# Tuning a minibinder against a Streptomyces acyl carrier protein

The binder covers a helix of the target, the loop leading into it and an aspartate farther along the chain. This surface mixes exposed leucines with acidic side chains. The target is an acyl carrier protein from Streptomyces, and the minibinder has 69 residues.

Target sequence: MSQDTTVRAAGTGDDASSGAIVTDVMVTITGLPPEVCARPTAALANDLGVDSLQLLEIVETLQGRLGIVVADEVTARVRSVADLQDAVARLMAPAS

Starting binder: EEFRFYIFRIEEGGRRVYLVIVEDDSGVIIVLKPYPTPPGENDEEVYRKISRRIRRVLELRARRRRRRQ

Backbone model:
């Protein structure tokens, strides 16, 4: 079967749905401004002061809100906002 | 209960740091080092706050495990 176009084009820049939810969860748990939480290059620990418990709180909340499973090994490798955004996007992106 | 956690107070560079270890039936699954709390809070207050946060997280995880079954 040739490639089917039923898969939506994922190249529309940002995934506003999952990315917006990541930012919202981070704001809720950290109390930091949304523009800070959305900055891809920010280091979670060094730039934002996010400790390992806060990261776990964020990840557990995202799993519940988005219906995704984030392995503990994936969480352990997350260091920047971009890392978190990318991990969530990958877990959301595959079709059924 | 499918999860157990333990909180240990340790010293690093003259500061209190709390280590949290979480285990399930397979053994240790998570090790956390929460940032030190502000000076002036006694250990019991800090323990209580960390415990509440960990319990909330583990409850969320437990609910997700049951839903997948």
């Amino acid at each position: 079967m040739s490639q089917d176009t039923t898969v939506r084009a994922a190249g529309t820049g940002d995934d506003a749905s999952s990315g917006a939810i990541v930012t919202d969860v981070m704001v809720t748990i950290t109390g930091l401004p949304p523009e800070v939480c959305a900055r891809p290059t920010a280091a979670l620990a060094n730039d934002l002061g996010v400790d390992s418990l806060q990261l776990l709180e964020i990840v557990e909340t995202l799993q519940g809100r988005l219906g995704i499973v984030v392995a503990d090994e994936v969480t352990a490798r997350v260091r920047s906002v971009a890392d978190l955004q990318d991990a969530v996007a990958r877990l959301m992106a595959p079709a059924s | 209960e499918e999860f157990r956690f333990y909180i240990f107070r340790i010293e690093e560079g003259g500061r209190r740091v709390y280590l949290v270890i979480v285990e399930d039936d397979s053994g240790v699954i998570i090790v956390l080092k929460p940032y030190p709390t502000p000076p002036g809070e006694n250990d019991e207050e800090v323990y209580r706050k960390i415990s509440r946060r960990i319990r909330r997280v583990l409850e969320l995880r437990a609910r997700r495990r049951r839903r997948r079954q």

Every structure and binding outcome here comes from computation, not experiment. Each trial alters the working design, meaning the best one so far, and is judged against it.

## I54F

The binder's helical Ile54 rests against target Leu53. If we introduce I54F, should we expect the binder to improve?

No, expect a steep decline. The model cannot place the variant with confidence. A rigid aromatic ring may be too bulky for the space beside Leu53.

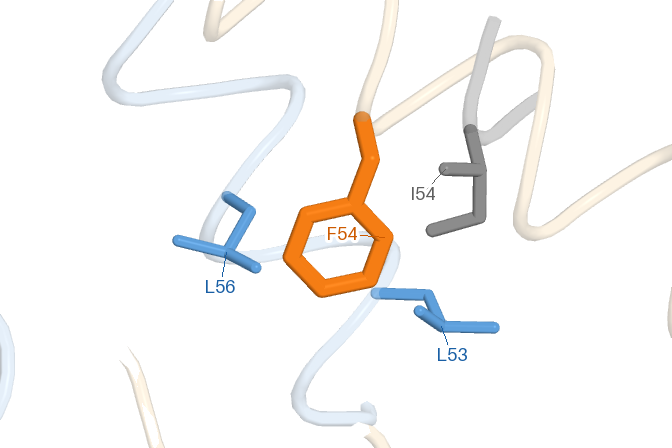
I54F beside target Leu53 and Leu56, with the old side chain gray, the new one orange and target residues blue. In every panel, a dashed line is a polar contact in that particular model; a bond that most other predictions lack is treated as absent in the text.

## L32Q

Leu32, on the binder's third strand, touches target Ser52, Leu53 and Leu56. Is the L32Q variant predicted to bind more strongly?

No, it appears to bind more weakly, and its position on the target is uncertain. A polar amide is probably a poor partner for two leucines.

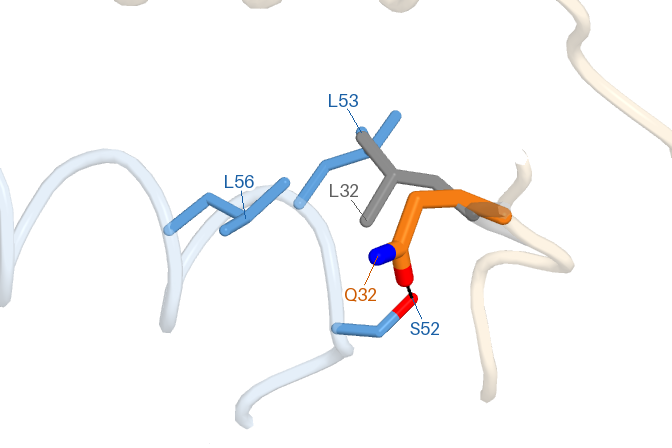
L32Q with target Ser52, Leu53 and Leu56.

## K33E

The binder's loop residue Lys33 hydrogen-bonds through its backbone to target Ser52. Does K33E make a better or a worse binder?

A far worse one, by prediction, with no reliable binding arrangement. Glutamate has the same backbone, so that bond does not explain the result. Bringing negative charge toward an acidic surface might.

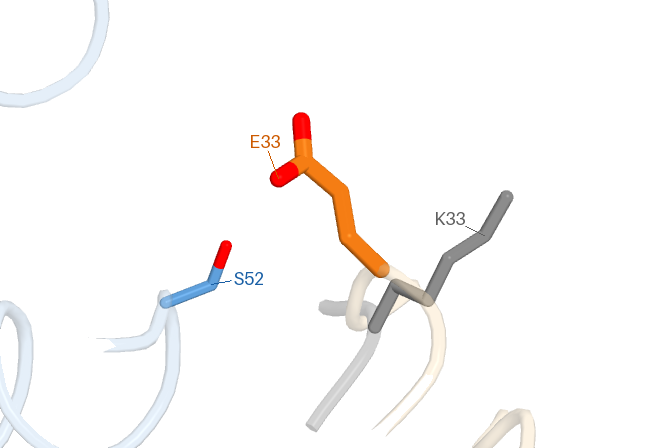
K33E with target Ser52.

## L60V/R61M

On the binder's helix, Leu60 grazes target Glu60, while Arg61 lies against Glu60 and forms salt bridges with it and target Asp72. Should we expect L60V/R61M to help?

No, expect a large decline, with no dependable model of the complex. Methionine cannot form salt bridges and valine is less suited to helices than leucine, but this trial cannot separate the two effects.

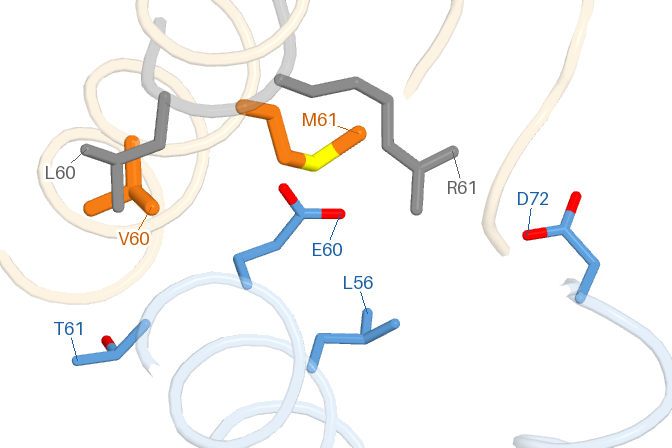
L60V/R61M with target Leu56, Glu60, Thr61 and Asp72.

## I54T

Binder Ile54 still contacts target Leu53. Is I54T predicted to strengthen binding?

No, binding appears much weaker, and the placement is unreliable. Threonine keeps the branching but is smaller and polar. Together with I54F, this suggests a preference for a medium-sized aliphatic side chain.

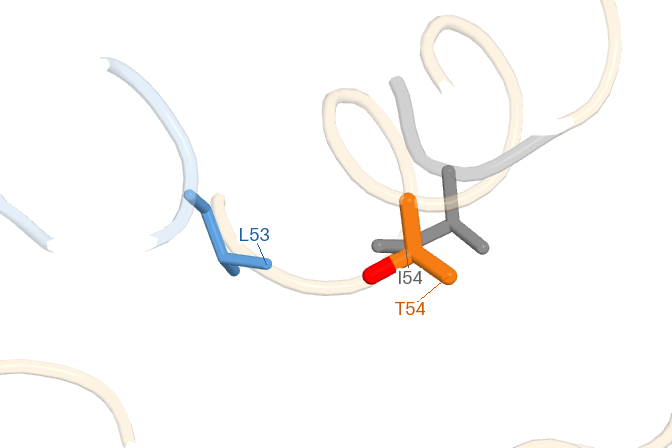
I54T with target Leu53.

## I29N

Ile29, on the binder's third strand, only brushes target Asp72. Does I29N leave the binder better or worse?

Far worse, according to the computation, which finds no convincing way to seat it. So faint a contact cannot explain this. Isoleucine favors strands and may be supporting the binder's own fold.

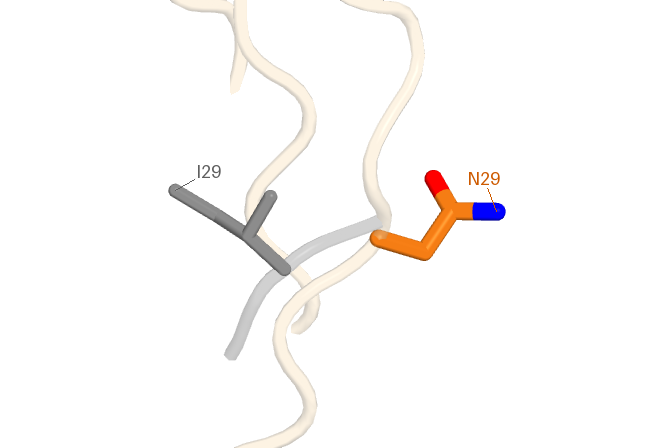
I29N laid onto the earlier design's pose, with no target residue near enough to draw.

## Y35K

The binder's loop residue Tyr35 leans on target Asp51 and hydrogen-bonds to it through the backbone. If we introduce Y35K, should we expect a gain?

Yes, improvement is expected, and this becomes the working design. Lys35 keeps both contacts and adds a hydrogen bond to the backbone of target Gly49. That bond, perhaps helped by positive charge near an acidic loop, is the likely reason.

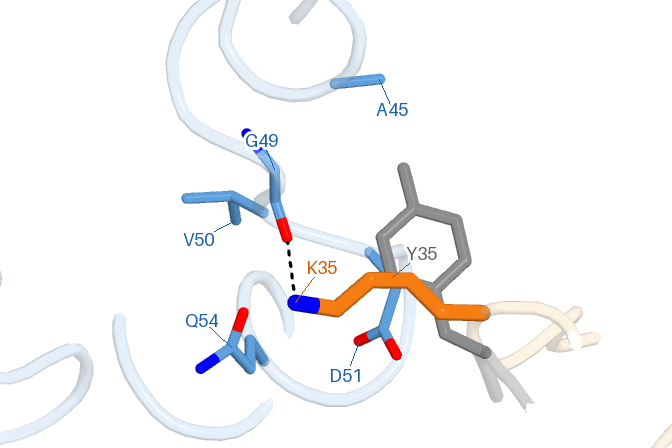
Y35K with target Ala45, Gly49, Val50, Asp51 and Gln54.

## K35M

Binder Lys35 now engages both Gly49 and Asp51 of the target. Is the K35M variant predicted to bind more strongly?

No, it appears weaker. Met35 keeps the Asp51 contacts and touches target Ala45 and Gly49, but loses the hydrogen bond to Gly49. Elsewhere, binder Arg53 gains a salt bridge with Asp51, and binder Val57 leaves target Glu60. The polar bond seems more valuable than extra nonpolar contact.

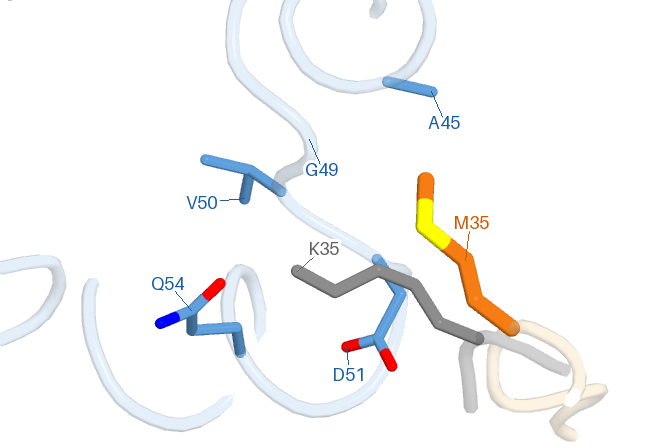
K35M with target Ala45, Gly49, Val50, Asp51 and Gln54.

## R64K

The binder's helical Arg64 forms a salt bridge with target Glu60, hydrogen-bonds to its backbone and touches target Gln63. Does R64K give a better or a worse binder?

A worse one is predicted. Lys64 touches and hydrogen-bonds to Gln63 but makes neither bond to Glu60. Binder Leu60 also replaces binder Val57 in contacting Glu60. Keeping the charge is apparently not enough to preserve the fit.

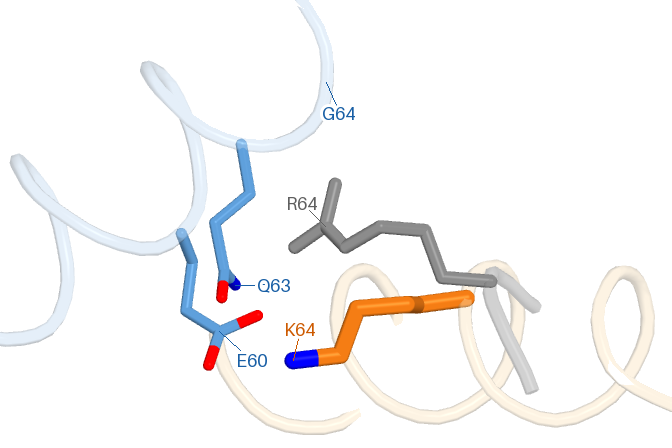
R64K with target Glu60, Gln63 and Gly64.

## L32A

Binder Leu32 spans target Ser52, Leu53 and Leu56. Should we expect improvement from L32A?

No, expect a decline. Ala32 still meets Ser52 and Leu53 but falls short of Leu56. Binder Arg53 gains a salt bridge to target Asp51 and binder Leu60 settles against target Glu60, yet these apparently do not repay the lost hydrophobic bulk.

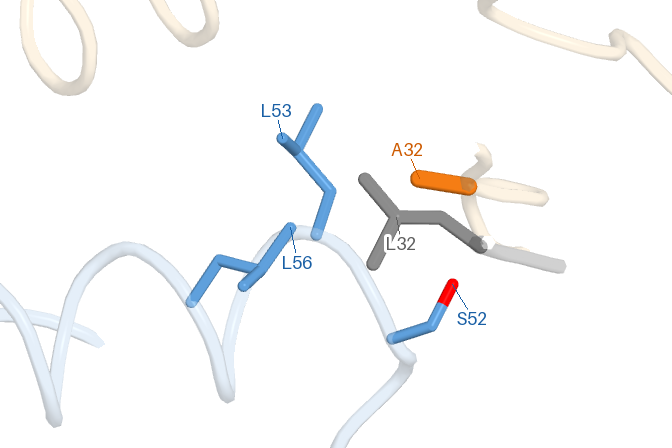
L32A with target Ser52, Leu53 and Leu56.

## L32F

Starting again from binder Leu32, set against target Ser52, Leu53 and Leu56, is L32F predicted to bind more tightly?

No, it appears far weaker, and no trustworthy complex emerges. The ring probably crowds the site. With glutamine and alanine also falling behind, both size and hydrophobicity seem to matter here.

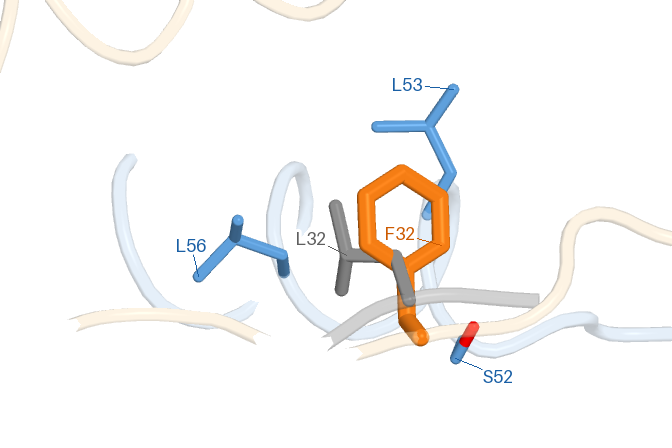
L32F laid onto the earlier design's pose, with target Ser52, Leu53 and Leu56.

## K35H

Binder Lys35 hydrogen-bonds to the backbone of target Gly49 and holds target Asp51. Does K35H make the binder better or worse?

Neither; predicted binding stays comparable, and lysine remains. His35 reproduces the same contacts. Since histidine is mostly uncharged at neutral pH, reaching Gly49 with a hydrogen bond may matter more than carrying a full charge.

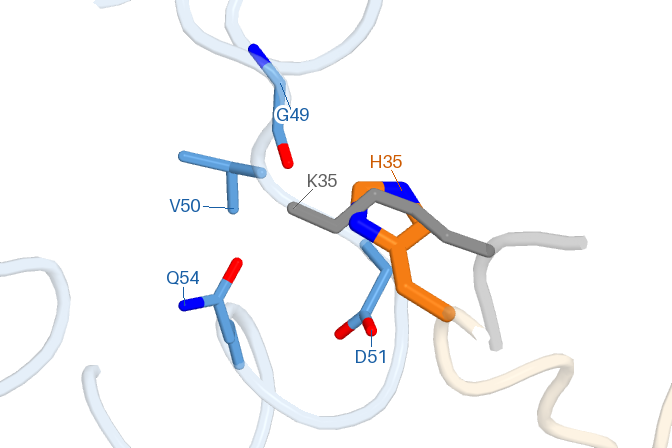
K35H with target Gly49, Val50, Asp51 and Gln54.

## R64M

Binder Arg64 bonds to the side chain and backbone of target Glu60 and lies along target Gln63. If we introduce R64M, should we expect improvement?

No, expect no meaningful change, so arginine stays. Met64 keeps only the nonbonded contact with Gln63. The Glu60 bonds therefore look dispensable here, and their loss alone cannot explain lysine's decline. The contacts leave that difference unresolved.

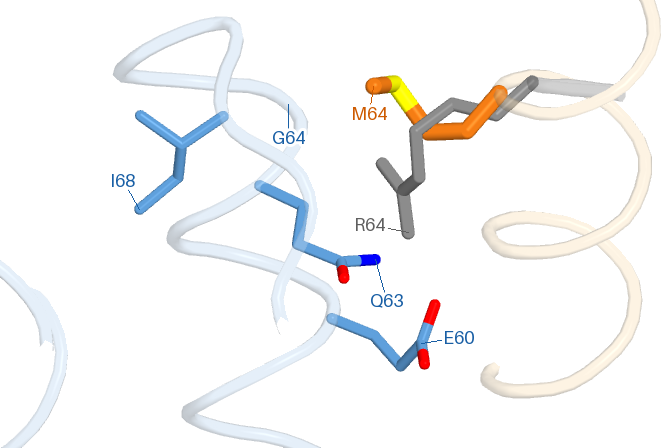
R64M with target Glu60, Gln63, Gly64 and Ile68.

## I54L/V57A

On the binder's helix, Ile54 touches target Leu53, and Val57 meets target Leu56, Glu57 and Glu60. Is I54L/V57A predicted to bind more strongly?

Yes, it appears to, and both substitutions enter the working design. Leu54 keeps the Leu53 contact, Ala57 touches only Leu56, and binder Leu32 loses Leu56. Contacts shrink, so they do not explain the gain. Both new residues favor helices more than their predecessors, and alanine may ease crowding, but neither can be credited alone.

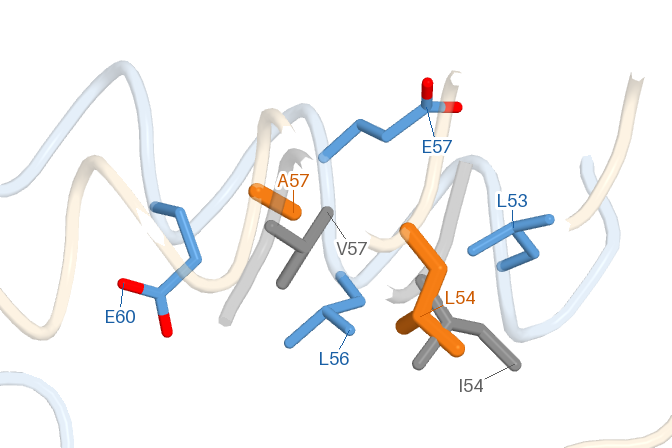
I54L/V57A with target Leu53, Leu56, Glu57 and Glu60.

## R53N

The binder's helical Arg53 lies across target Leu53 and Glu57, forming a salt bridge with the latter. Does R53N yield a better or a worse binder?

A much worse one is predicted, and its docking is uncertain. Short, neutral asparagine probably replaces neither the charge pairing nor the long stem that covers Leu53.

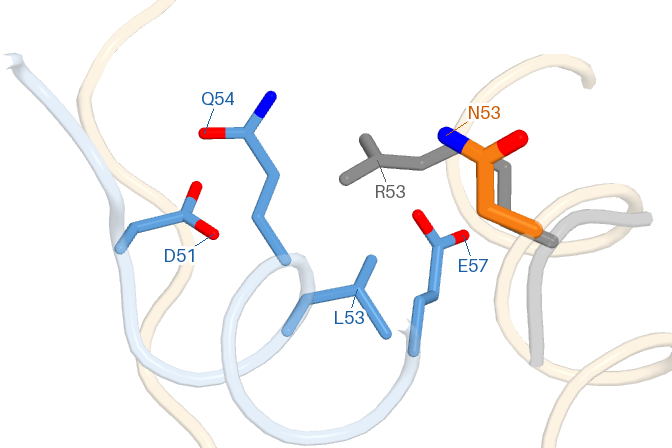
R53N with target Asp51, Leu53, Gln54 and Glu57.

## R61L

Binder Arg61 rests on target Glu60 and pairs its charge with both Glu60 and target Asp72. Should we expect R61L to improve the binder?

No, expect a sharp decline, with no confident placement. Leucine offers the two carboxylates no partner. This single substitution supports the idea that losing Arg61 also hurt L60V/R61M.

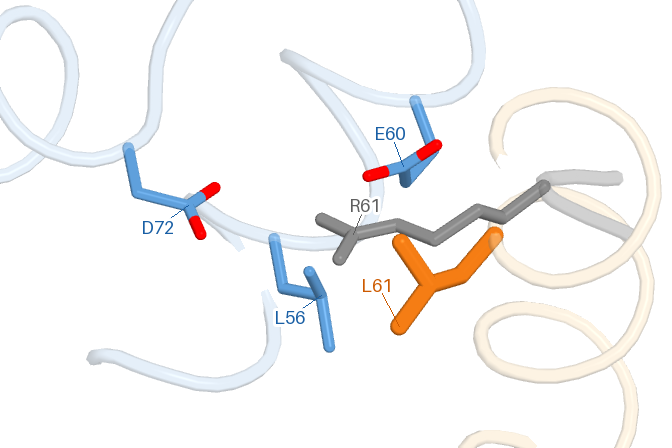
R61L with target Leu56, Glu60 and Asp72.

## L60Q

The binder's helical Leu60 now sits against target Glu60. Is the L60Q variant predicted to bind more strongly?

Yes, it appears stronger and becomes the working design. Gln60 only skims target Glu60 and Thr61, and binder Leu54 loosens its contact with target Leu53. No new bond accounts for the gain, though a polar side chain may better suit this acidic edge.

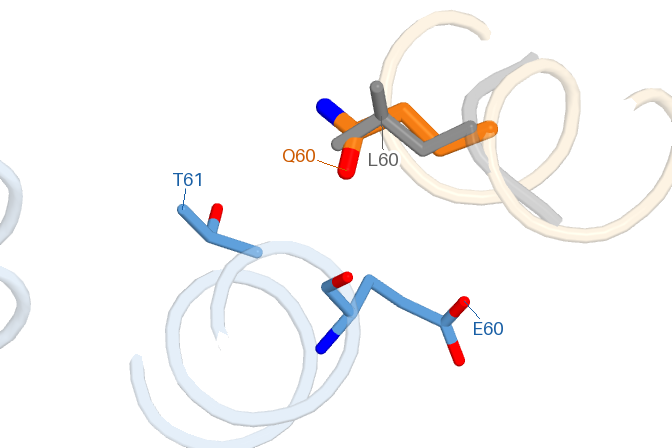
L60Q with target Glu60 and Thr61.

## Y6R/P34A

Tyr6, on the binder's first strand, has no lasting target contact, while its loop residue Pro34 touches target Leu53. Does Y6R/P34A make a better or a worse binder?

A worse one, by prediction. Arg6 makes no steady contact either, and Ala34 still touches Leu53. Binder Lys33 gains backbone-to-backbone hydrogen bonds with target Ser52 and Leu53. However, binder Lys35 stops leaning on target Asp51, and binder Arg61 loses its salt bridge to target Glu60. A more flexible loop or a disturbed strand could be responsible.

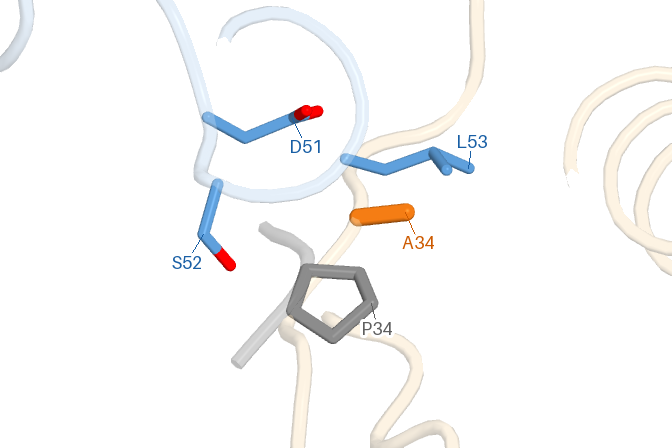
P34A with target Asp51, Ser52 and Leu53.

## K35P/L54V

Binder Lys35 bonds to target Gly49 and Asp51, while binder Leu54 lightly touches target Leu53 and Leu56. If we introduce K35P/L54V, should we expect improvement?

No, expect a decline. Val54 contacts Leu53, but Pro35 merely grazes Asp51 and makes neither hydrogen bond. Proline lacks both a backbone NH and a side-chain donor, making it the likelier cause, although valine may contribute.

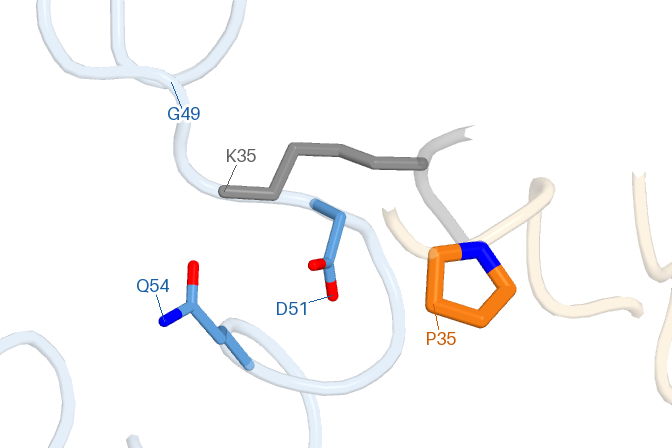
K35P with target Gly49, Asp51 and Gln54.

## The final design: Y35K/I54L/V57A/L60Q

The best design overall carries these four substitutions. It is predicted to bind far better than the starting binder, with a confidently modelled interface.

Final binder: EEFRFYIFRIEEGGRRVYLVIVEDDSGVIIVLKPKPTPPGENDEEVYRKISRRLRRALEQRARRRRRRQ

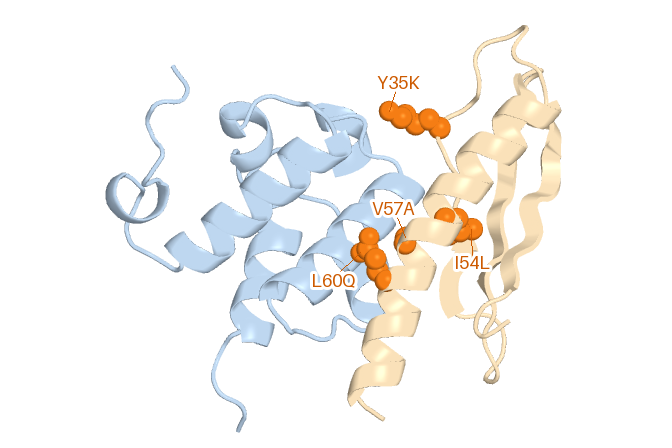
The whole final complex, with the target pale blue, the binder pale orange and side chains that differ from the start as orange spheres.

## What this target wants from a binder

The predictions favor a closely fitted hydrophobic center. Binder Leu32, Pro34, Ile50 and the stem of Arg53 surround target Leu53, while Ala57 meets target Leu56. Leucine does best among the residues tried at binder position 32. Position 54 suits isoleucine, or leucine paired with Ala57. Aromatic and polar replacements are disfavored at both 32 and 54.

Around that center, the predictions favor long, positive side chains: binder Arg53 for target Glu57, and binder Arg61 for target Glu60 and Asp72. Avoid the neutral replacements tried there. Binder position 64 accepts arginine or methionine more readily than lysine, and position 60 prefers glutamine to leucine.

In the binder's loop, the favored arrangement keeps backbone hydrogen bonds from positions 33 and 35 to target Ser52 and Asp51, with lysine or histidine at 35 reaching target Gly49. Avoid glutamate at 33. On the neighboring strand, binder Ile30 contacts target Asp72, and Ile29 is worth keeping despite its faint contact, possibly because it supports the fold that presents the rest.